The target is a homing endonuclease LAGLIDADG domain-containing protein from Bacteroidota.

Target sequence: MNKYQDFTYDLVPPTWPVCFIKSCPMAEDCIRHLAGTVLSDDVAFGAAVYPTALKNGKCCKFKQIRVIHAAWGFDTIFNQVKRKDSASLRNSIKEYLGGHGTYYRYHNGKLLLTPEQQEWIVSLFLSYGYTENLKFDNYKDIYDFS

Starting antibody Fv: VH: QVQLQQSGADLVRPGASVKLSCTASGFSLSKSFIHWVKQRPEQGLEWIGRINTKNGDTKYAPKFQDKATLTADTSSNTAYLQLSSLTSEDTAVYYCGRDWILSSWGQGTTLTVSS VL: DIVMTQSQKLMSTSVGDRVSITCKASQIIKDGIAWYQQKPGQSPKPLIYLASTRFTGVPDRFTGSGSGTDFTLTINNVQSDDLADYFCLQLLSFPLTFGAGTKLELK

Here is the predicted structure of the unmutated complex.
């Protein structure tokens, strides 16, 4: 199937478990299986889903292939924010994302915000009464490895 | 996964008080707003109030200001709605909801106030 | 208090149709509106926030539009699974207020 021709192993996060179970009834819809099919020839070991994950036709590690609309960059979302609120909002986002350094990785696009993270952050701004320009600086579609 | 688990159905007498619970899993309550919403078939959905679980700040709809008390216990990851001086008008399903945009809802608690 | 008016209490439709559900605010709320779906015996499910942004997992046949006071939830290519009550909620000012709801049913 040509639908995932842009999927390559370098998209798969380090240490993220892949799957090689040929008999899995959900294999064509599973991103872990897709990742296993594109494994680089020079990779000799790594995290994988064990056959014991598949029980009675169900898999506890099944992950549906999804393309999600990811985002990064916090300049736009602060454009209309009053000076009195800016530090508190920024610190709340830092705490949510896991600290100062991680915040700036999301700001610079080294990490990408999932739709769920985007919803949480927008919700924070709404709680301060902001409804305008609640957008991030950049968006792109990526495969969902969450 | 994110989930809000509410306490089970309750039957109480008029004049009593009741405390409904909403336990979070998959996220920390201390980083959320928790809203409470009342639903009756003929009256629709009514916002009761919200609690900022980090600092305990509350806001209530005026209708519920003297009826409802919102609290949270971050150590048990649980928010509470206490309803006082119960009347038949308090018979309803009560929902808790996560964050400002109510992105996740509990399953609801049916409260019946009957003599 | 900001009153949210859903003038359509009941709408009949067929699978495959396009349906528009309206909500009017009694004063300007900018884009501070959300939409929820509720099926009998279930809690509400989020659909749209900020007038037009879909919540995670919501199919793209659900779209929101409008600004200011007049808002619309549009369901394209209605499915039987879409038969439910639909509520708007204003998120701009306390107390938060819901519309009375619009029930969508099959002809």
């Amino acid at each position: 199937m040509n639908k995932y021709q842009d999927f390559t192993y370098d998209l798969v996060p380090p240490t993220w478990p892949v799957c090689f179970i040929k008999s899995c009834p959900m294999a064509e819809d599973c991103i872990r299986h897709l990742a296993g099919t594109v494994l680089s020839d020079d990779v000799a070991f790594g995290a994988a889903v064990y056959p014991t994950a598949l029980k009675n036709g169900k898999c506890c590690k099944f992950k549906q292939i999804r393309v999600i609309h990811a985002a990064w960059g916090f300049d736009t979302i602060f454009n209309q924010v009053k000076r009195k609120d800016s530090a508190s909002l920024r610190n709340s986002i830092k705490e949510y994302l896991g600290g100062h350094g991680t915040y700036y990785r999301y700001h610079n696009g080294k990490l990408l915000l999932t739709p769920e993270q985007q919803e949480w952050i927008v919700s924070l701004f709404l709680s301060y009464g902001y409804t305008e320009n609640l957008k991030f600086d950049n968006y792109k579609d990526i495969y969902d490895f969450s | 996964q994110v989930q809000l688990q509410q306490s089970g159905a309750d039957l109480v007498r008029p004049g009593a008080s009741v405390k409904l619970s909403c336990t979070a899993s998959g996220f920390s309550l201390s980083k959320s707003f928790i809203h409470w919403v009342k639903q009756r078939p003929e009256q629709g959905l009514e916002w009761i109030g919200r609690i900022n679980t980090k600092n305990g700040d509350t806001k209530y709809a005026p209708k519920f200001q003297d009826k409802a008390t919102l609290t949270a216990d971050t150590s048990s990851n649980t928010a509470y709605l206490q309803l006082s001086s119960l009347t038949s008008e308090d018979t309803a399903v009560y929902y808790c909801g996560r964050d400002w945009i109510l992105s996740s809802w509990g399953q609801g608690t049916t409260l019946t106030v009957s003599s | 208090d900001i009153v949210m008016t859903q003038s359509q209490k009941l709408m009949s439709t067929s699978v495959g149709d396009r349906v528009s559900i309206t909500c009017k605010a009694s004063q300007i709320i900018k884009d501070g509106i959300a939409w929820y779906q509720q099926k009998p015996g279930q809690s509400p499910k989020p659909l749209i926030y900020l007038a037009s942004t879909r919540f995670t997992g919501v199919p793209d046949r659900f779209t929101g539009s409008g600004s200011g006071t007049d808002f619309t939830l549009t369901i394209n290519n209605v499915q039987s699974d879409d038969l439910a009550d639909y509520f708007c909620l204003q998120l701009l000012s306390f107390p938060l207020t819901f519309g009375a709801g619009t029930k969508l049913e099959l002809k």

Every structure and binding outcome described here is a computational prediction, not a measurement.

The first step changes heavy-chain lysine 31 to methionine (each chain is numbered sequentially). The lysine only grazes Glu95 and Trp120 of the target. Predicted affinity rises sharply, and the variant becomes the incumbent, the design on which further substitutions are made. Met31 settles against target Glu95, Tyr96 and Trp120, and its backbone hydrogen-bonds to Trp120. Elsewhere, heavy-chain Ile101 gains a backbone hydrogen bond to target Ser123. A flexible, uncharged side chain probably suits this aromatic patch better than one ending in a charge.

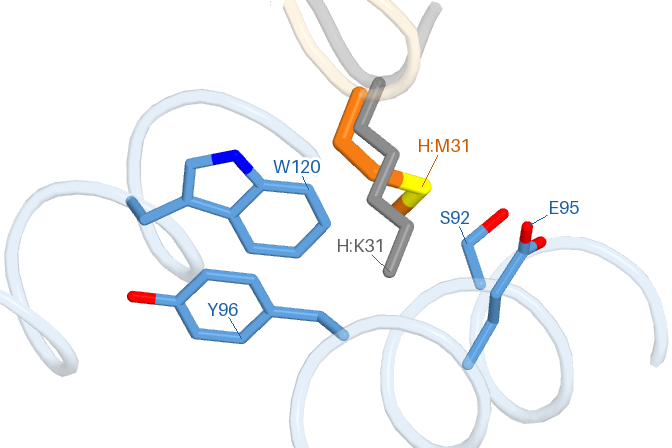
Heavy-chain lysine 31 (gray) to methionine (orange), with target Ser92, Glu95, Tyr96 and Trp120 (blue). Here and below, any dashes link polar atoms that lie close in one sampled model; the text counts only contacts that most of the models share.

The second step takes heavy-chain methionine 31 to tyrosine, replacing the side chain that lies against target Glu95, Tyr96 and Trp120. The variant underperforms in silico, and methionine stays. Tyr31 keeps the backbone hydrogen bond and the contact with Glu95 but no longer fits against either aromatic residue. Its rigid ring may follow this surface less well than a pliable chain.

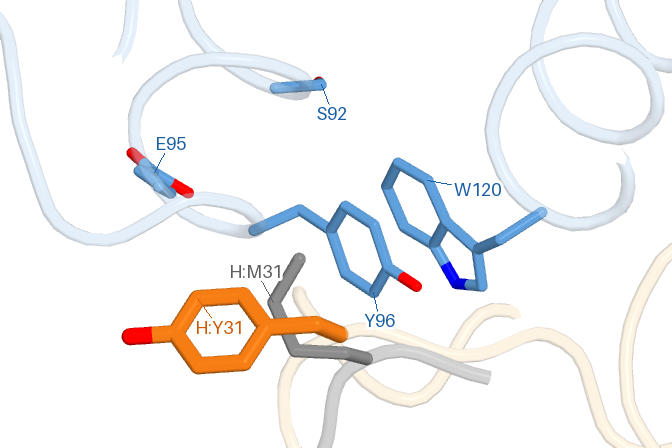
Heavy-chain methionine 31 to tyrosine, with target Ser92, Glu95, Tyr96 and Trp120.

Next comes light-chain threonine 56 to proline. The threonine touches target Pro115 and Glu116 and hydrogen-bonds to Glu119 through both backbone and side chain. The calculation disfavors the substitution, which is dropped. Pro56 rests against target Pro115 and Glu119, but both hydrogen bonds are gone. Proline has neither a backbone NH nor a hydroxyl to offer a carboxylate, which likely explains the loss.

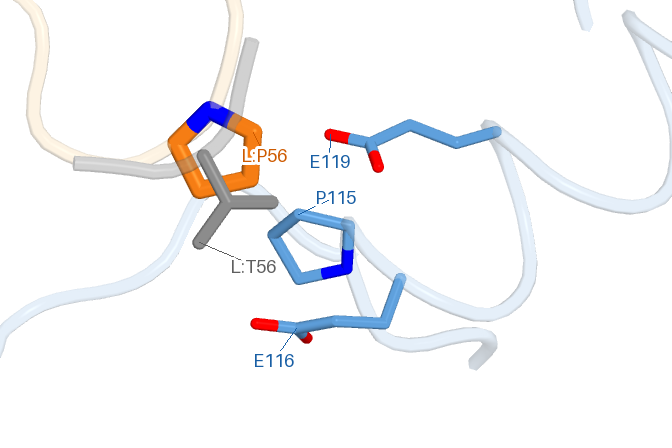
Light-chain threonine 56 to proline, with target Pro115, Glu116 and Glu119.

The fourth step pairs heavy-chain arginine 98 to glutamate with light-chain glycine 32 to proline. The old residues make only glancing contact with target Trp120 and Thr131, respectively. Predicted affinity falls steeply, and the incumbent stands. The variant cannot be placed reliably on the target. Reversing a charge near an acidic helix could be responsible, as could stiffening a loop, and this step cannot separate the two.

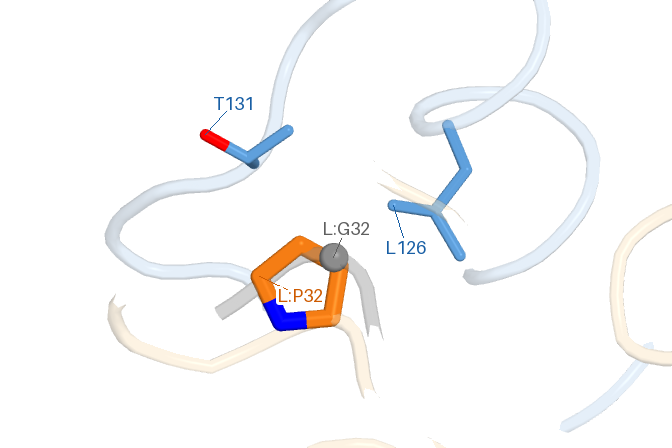
Light-chain glycine 32 to proline, with target Leu126 and Thr131.

In the fifth step the substitution is light-chain aspartate 31 to tyrosine, at a residue that just brushes target Thr131. Predicted affinity is essentially unchanged, so aspartate remains. Tyr31 does lie against target Thr131 and Glu132, but the added contact brings no evident benefit, for reasons the contacts do not reveal.

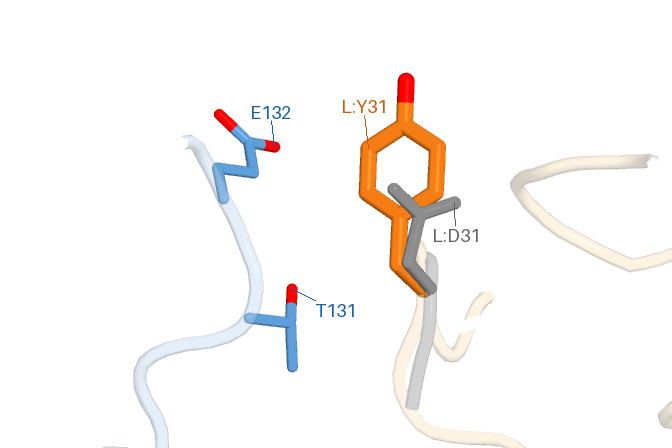
Light-chain aspartate 31 to tyrosine, with target Thr131 and Glu132.

The sixth step changes light-chain tyrosine 49 to isoleucine and light-chain leucine 50 to phenylalanine. Tyr49 covers target Glu119 and Val122, while Leu50 sits among target Val122, Leu126, Thr131 and Leu134. The pair is expected to reduce affinity greatly and is discarded. No dependable arrangement of the complex emerges. Reshaping two adjacent side chains may spoil the fit to this largely hydrophobic patch, though neither can be blamed individually.

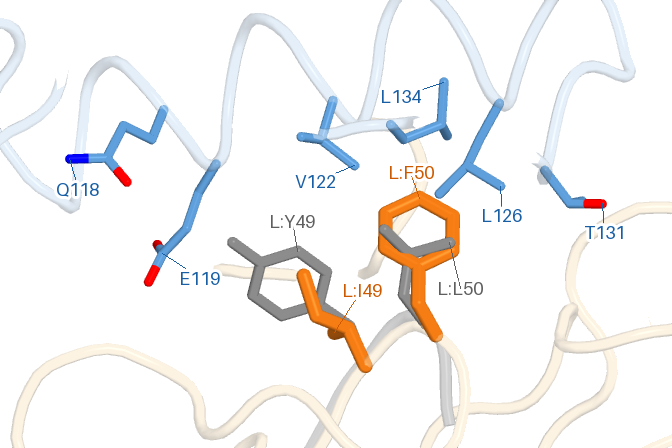
Light-chain tyrosine 49 to isoleucine and leucine 50 to phenylalanine, overlaid on the earlier pose, with target Gln118, Glu119, Val122, Leu126, Thr131 and Leu134.

The seventh step makes a single substitution, light-chain tyrosine 49 to arginine, at the ring that meets target Glu119 and Val122. It is strongly disfavored by the calculation, and tyrosine is retained. The binding geometry becomes too uncertain to assign contacts. Although arginine could in principle pair with Glu119, the site seems to prefer a broad aromatic face, here supplied by the antibody's framework.

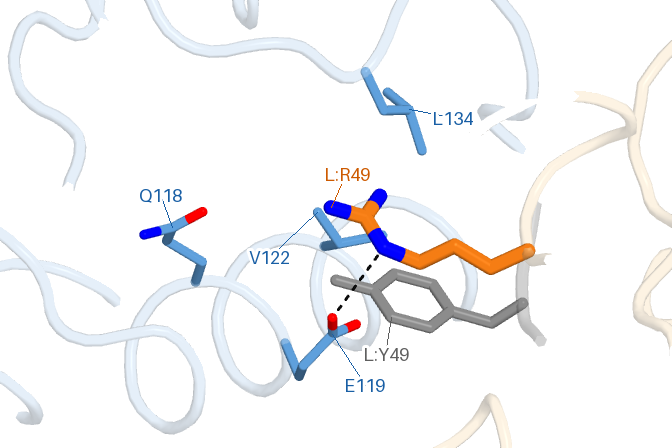
Light-chain tyrosine 49 to arginine, with target Gln118, Glu119, Val122 and Leu134.

The eighth step combines heavy-chain isoleucine 101 to threonine with light-chain leucine 50 to arginine. Ile101 contacts target Glu119 and Ser123, and Leu50 occupies the patch around target Val122, Leu126 and Leu134. This variant underperforms in silico by a wide margin and is set aside. The prediction yields no trustworthy placement. Both substitutions put polar groups where hydrocarbon met the target, so either or both may carry a cost for shedding water.

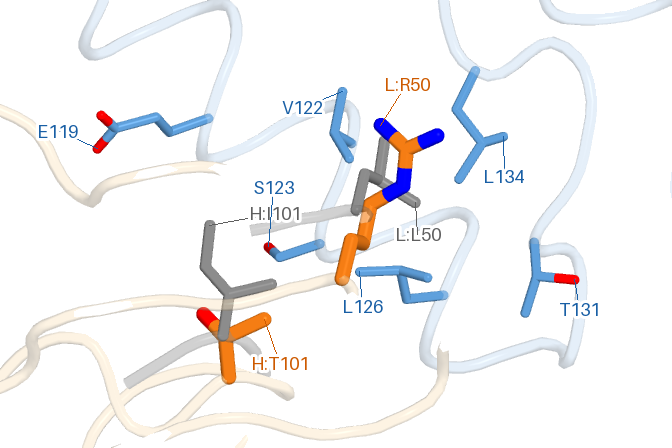
Heavy-chain isoleucine 101 to threonine and light-chain leucine 50 to arginine, with target Glu119, Val122, Ser123, Leu126, Thr131 and Leu134.

The ninth step takes light-chain leucine 50 to glutamate, again replacing the partner of target Val122, Leu126, Thr131 and Leu134. Predicted affinity falls far below that of the incumbent, which keeps its leucine. The antibody is modelled in a different pose, where Glu50 forms a salt bridge with target Lys94 and a hydrogen bond with target His100. The original nonpolar patch probably cannot accommodate a charge, and attractive contacts in a displaced pose need not signal improvement.

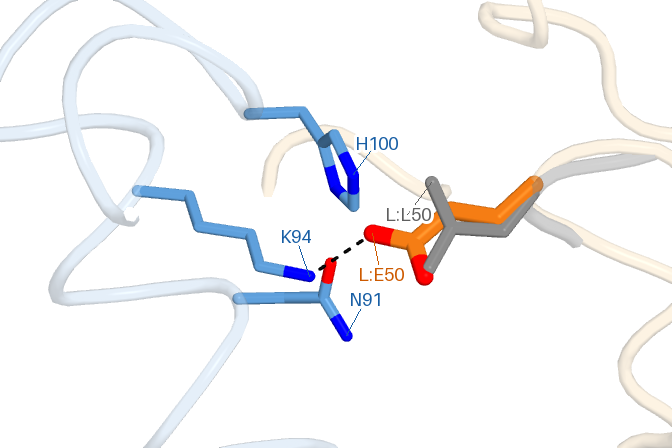
Light-chain leucine 50 to glutamate, the old binder overlaid on the new pose, with target Asn91, Lys94 and His100.

The tenth step joins heavy-chain methionine 31 to phenylalanine with light-chain aspartate 31 to glutamate. The methionine engages target Glu95, Tyr96 and Trp120, whereas the aspartate scarcely reaches target Thr131. Together the substitutions are expected to reduce affinity, and neither is kept. Heavy-chain Phe31 loses close packing with Trp120 while holding its backbone hydrogen bond, and light-chain Glu31 remains marginal. The contacts cast suspicion on the ring, but a paired change cannot establish that.

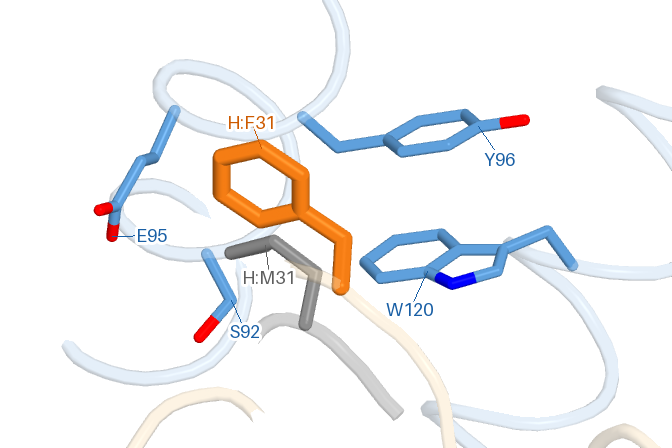
Heavy-chain methionine 31 to phenylalanine, with target Ser92, Glu95, Tyr96 and Trp120.

The eleventh step is light-chain leucine 50 to isoleucine, at the contact with target Val122, Leu126, Thr131 and Leu134. The variant performs about as well in silico as the incumbent, which stays. Ile50 gives up Thr131 but holds all three hydrophobic partners. Set beside the glutamate result, this suggests that aliphatic character at this size matters more than exact branching.

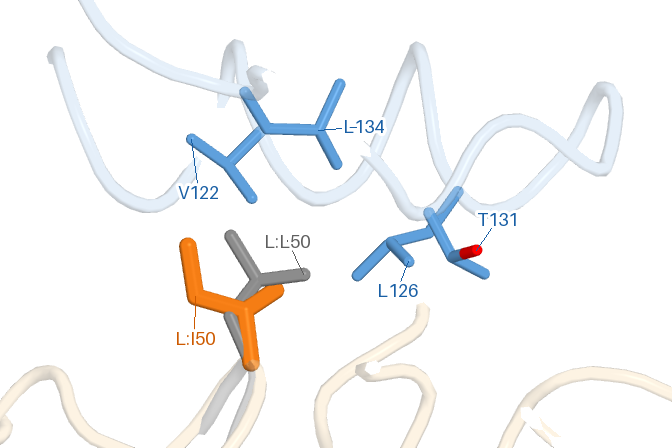
Light-chain leucine 50 to isoleucine, with target Val122, Leu126, Thr131 and Leu134.

The twelfth step makes heavy-chain methionine 31 to phenylalanine on its own, opposite target Glu95, Tyr96 and Trp120. Predicted affinity falls, and methionine is again retained. This time Phe31 keeps all of methionine's partners and the backbone hydrogen bond, so the contacts do not explain the decline. With tyrosine also disfavored, the ring's bulk or rigidity is a plausible cause.

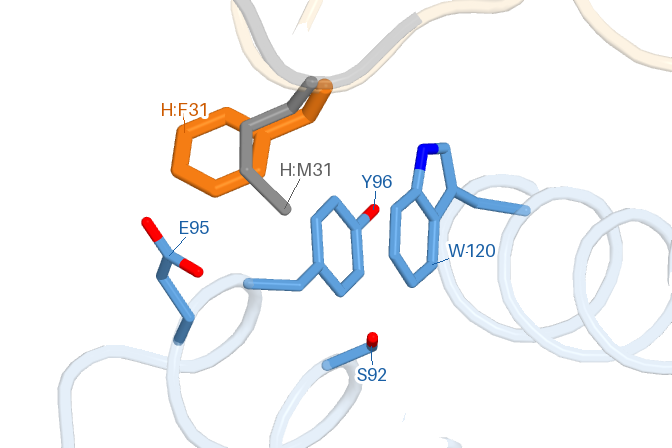
Heavy-chain methionine 31 to phenylalanine, beside target Ser92, Glu95, Tyr96 and Trp120.

The thirteenth step changes light-chain lysine 30 to glycine and light-chain aspartate 31 to glutamate. Both old residues merely skim target Thr131. The pair is favored by the calculation and gives the new incumbent. Glu31 forms a backbone-to-backbone hydrogen bond with Thr131, despite lying near the like charge of target Glu132. Thr131 also gains a hydrogen bond from the backbone of light-chain Ile29 and a contact with light-chain Leu92, while heavy-chain Ile101 lets go of target Ser123. Gly30 itself hardly meets the target, but its flexibility may let the loop draw closer. Glutamate made no such bond in the tenth step, which fits that reading, although neither substitution is tested alone.

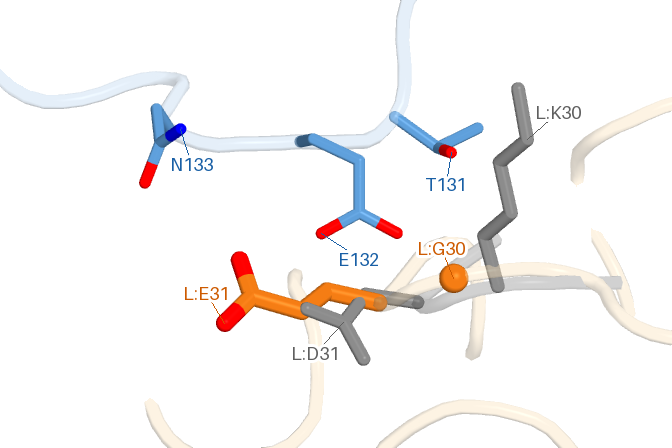
Light-chain lysine 30 to glycine and aspartate 31 to glutamate, with target Thr131, Glu132 and Asn133.

The fourteenth step takes heavy-chain serine 32 to tyrosine. The serine has no consistent contact with the target. The substitution is expected to enhance affinity and is carried forward. Tyr32 hydrogen-bonds to target Glu116 and leans on target Trp120, while heavy-chain Met31 gives up its packing against Glu95 and Trp120. Light-chain Glu31 also gains a hydrogen bond to the backbone of target Asn133. Tyrosine probably spans a gap that serine cannot, offering a ring to the tryptophan and a hydroxyl to the carboxylate.

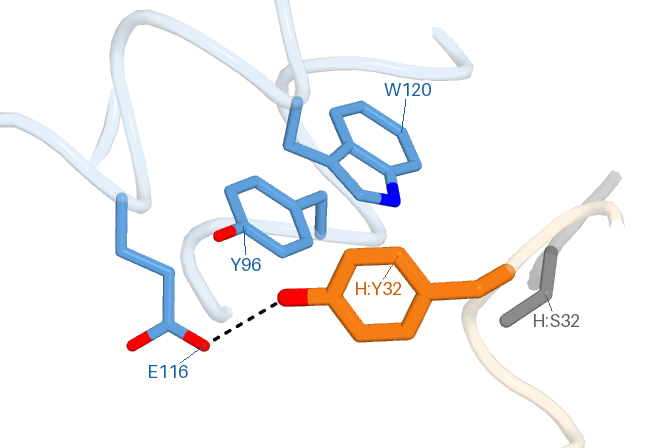
Heavy-chain serine 32 to tyrosine, with target Tyr96, Glu116 and Trp120.

The fifteenth step is light-chain isoleucine 29 to valine, at a residue whose backbone hydrogen-bonds to target Thr131. Predicted affinity holds about level, and the incumbent keeps isoleucine. Val29 makes the same bond, presumably because a main-chain interaction is little affected by trimming one carbon from the side chain.

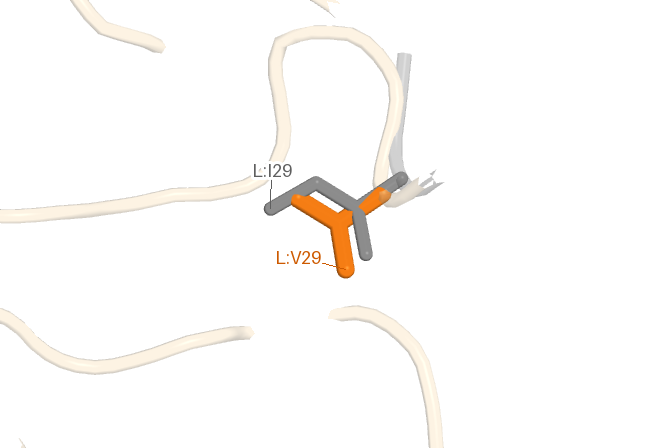
Light-chain isoleucine 29 to valine, with no target residue near enough to draw.

The best design overall is therefore that of the fourteenth step. It carries heavy-chain lysine 31 to methionine and serine 32 to tyrosine, together with light-chain lysine 30 to glycine and aspartate 31 to glutamate. It far outperforms the starting antibody in silico, and its interface is predicted with confidence.

Final design: VH: QVQLQQSGADLVRPGASVKLSCTASGFSLSMYFIHWVKQRPEQGLEWIGRINTKNGDTKYAPKFQDKATLTADTSSNTAYLQLSSLTSEDTAVYYCGRDWILSSWGQGTTLTVSS VL: DIVMTQSQKLMSTSVGDRVSITCKASQIIGEGIAWYQQKPGQSPKPLIYLASTRFTGVPDRFTGSGSGTDFTLTINNVQSDDLADYFCLQLLSFPLTFGAGTKLELK

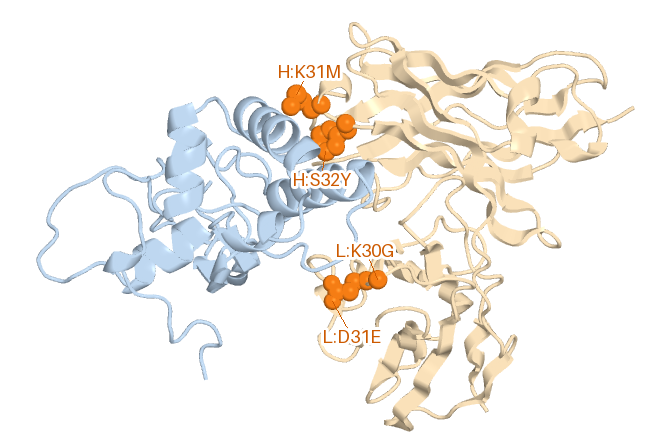
The final complex, with the target pale blue, the binder pale orange and side chains that differ from the start as orange spheres.

Against this target, the predictions favor a binder that covers the nonpolar surface of the helices and hydrogen-bonds to the polar groups around it. Near target Tyr96, Trp120 and Glu116, they favor flexible methionine at heavy-chain 31 and tyrosine, with its ring and hydroxyl, at heavy-chain 32. Heavy-chain Trp100, never varied, lies over target Ser123, Leu126 and Ser127, and heavy-chain Ile101 meets target Glu119. Heavy-chain Lys54 and Arg98 supply positive partners for target Glu95 and Glu116, respectively. On the light chain, the preferences are tyrosine at 49, leucine or isoleucine at 50 against target Val122 and Leu134, and threonine over proline at 56. Light-chain Gly30 and Glu31 are favored as a pair, in a loop that hydrogen-bonds to target Thr131 and Asn133.

The predictions argue against lysine, phenylalanine or tyrosine at heavy-chain 31, and most strongly against charged residues at light-chain 49 and 50, where the target presents hydrocarbon. They also strongly disfavor light-chain Ile49 with Phe50, and heavy-chain Glu98 with light-chain Pro32, although each verdict applies only to the pair.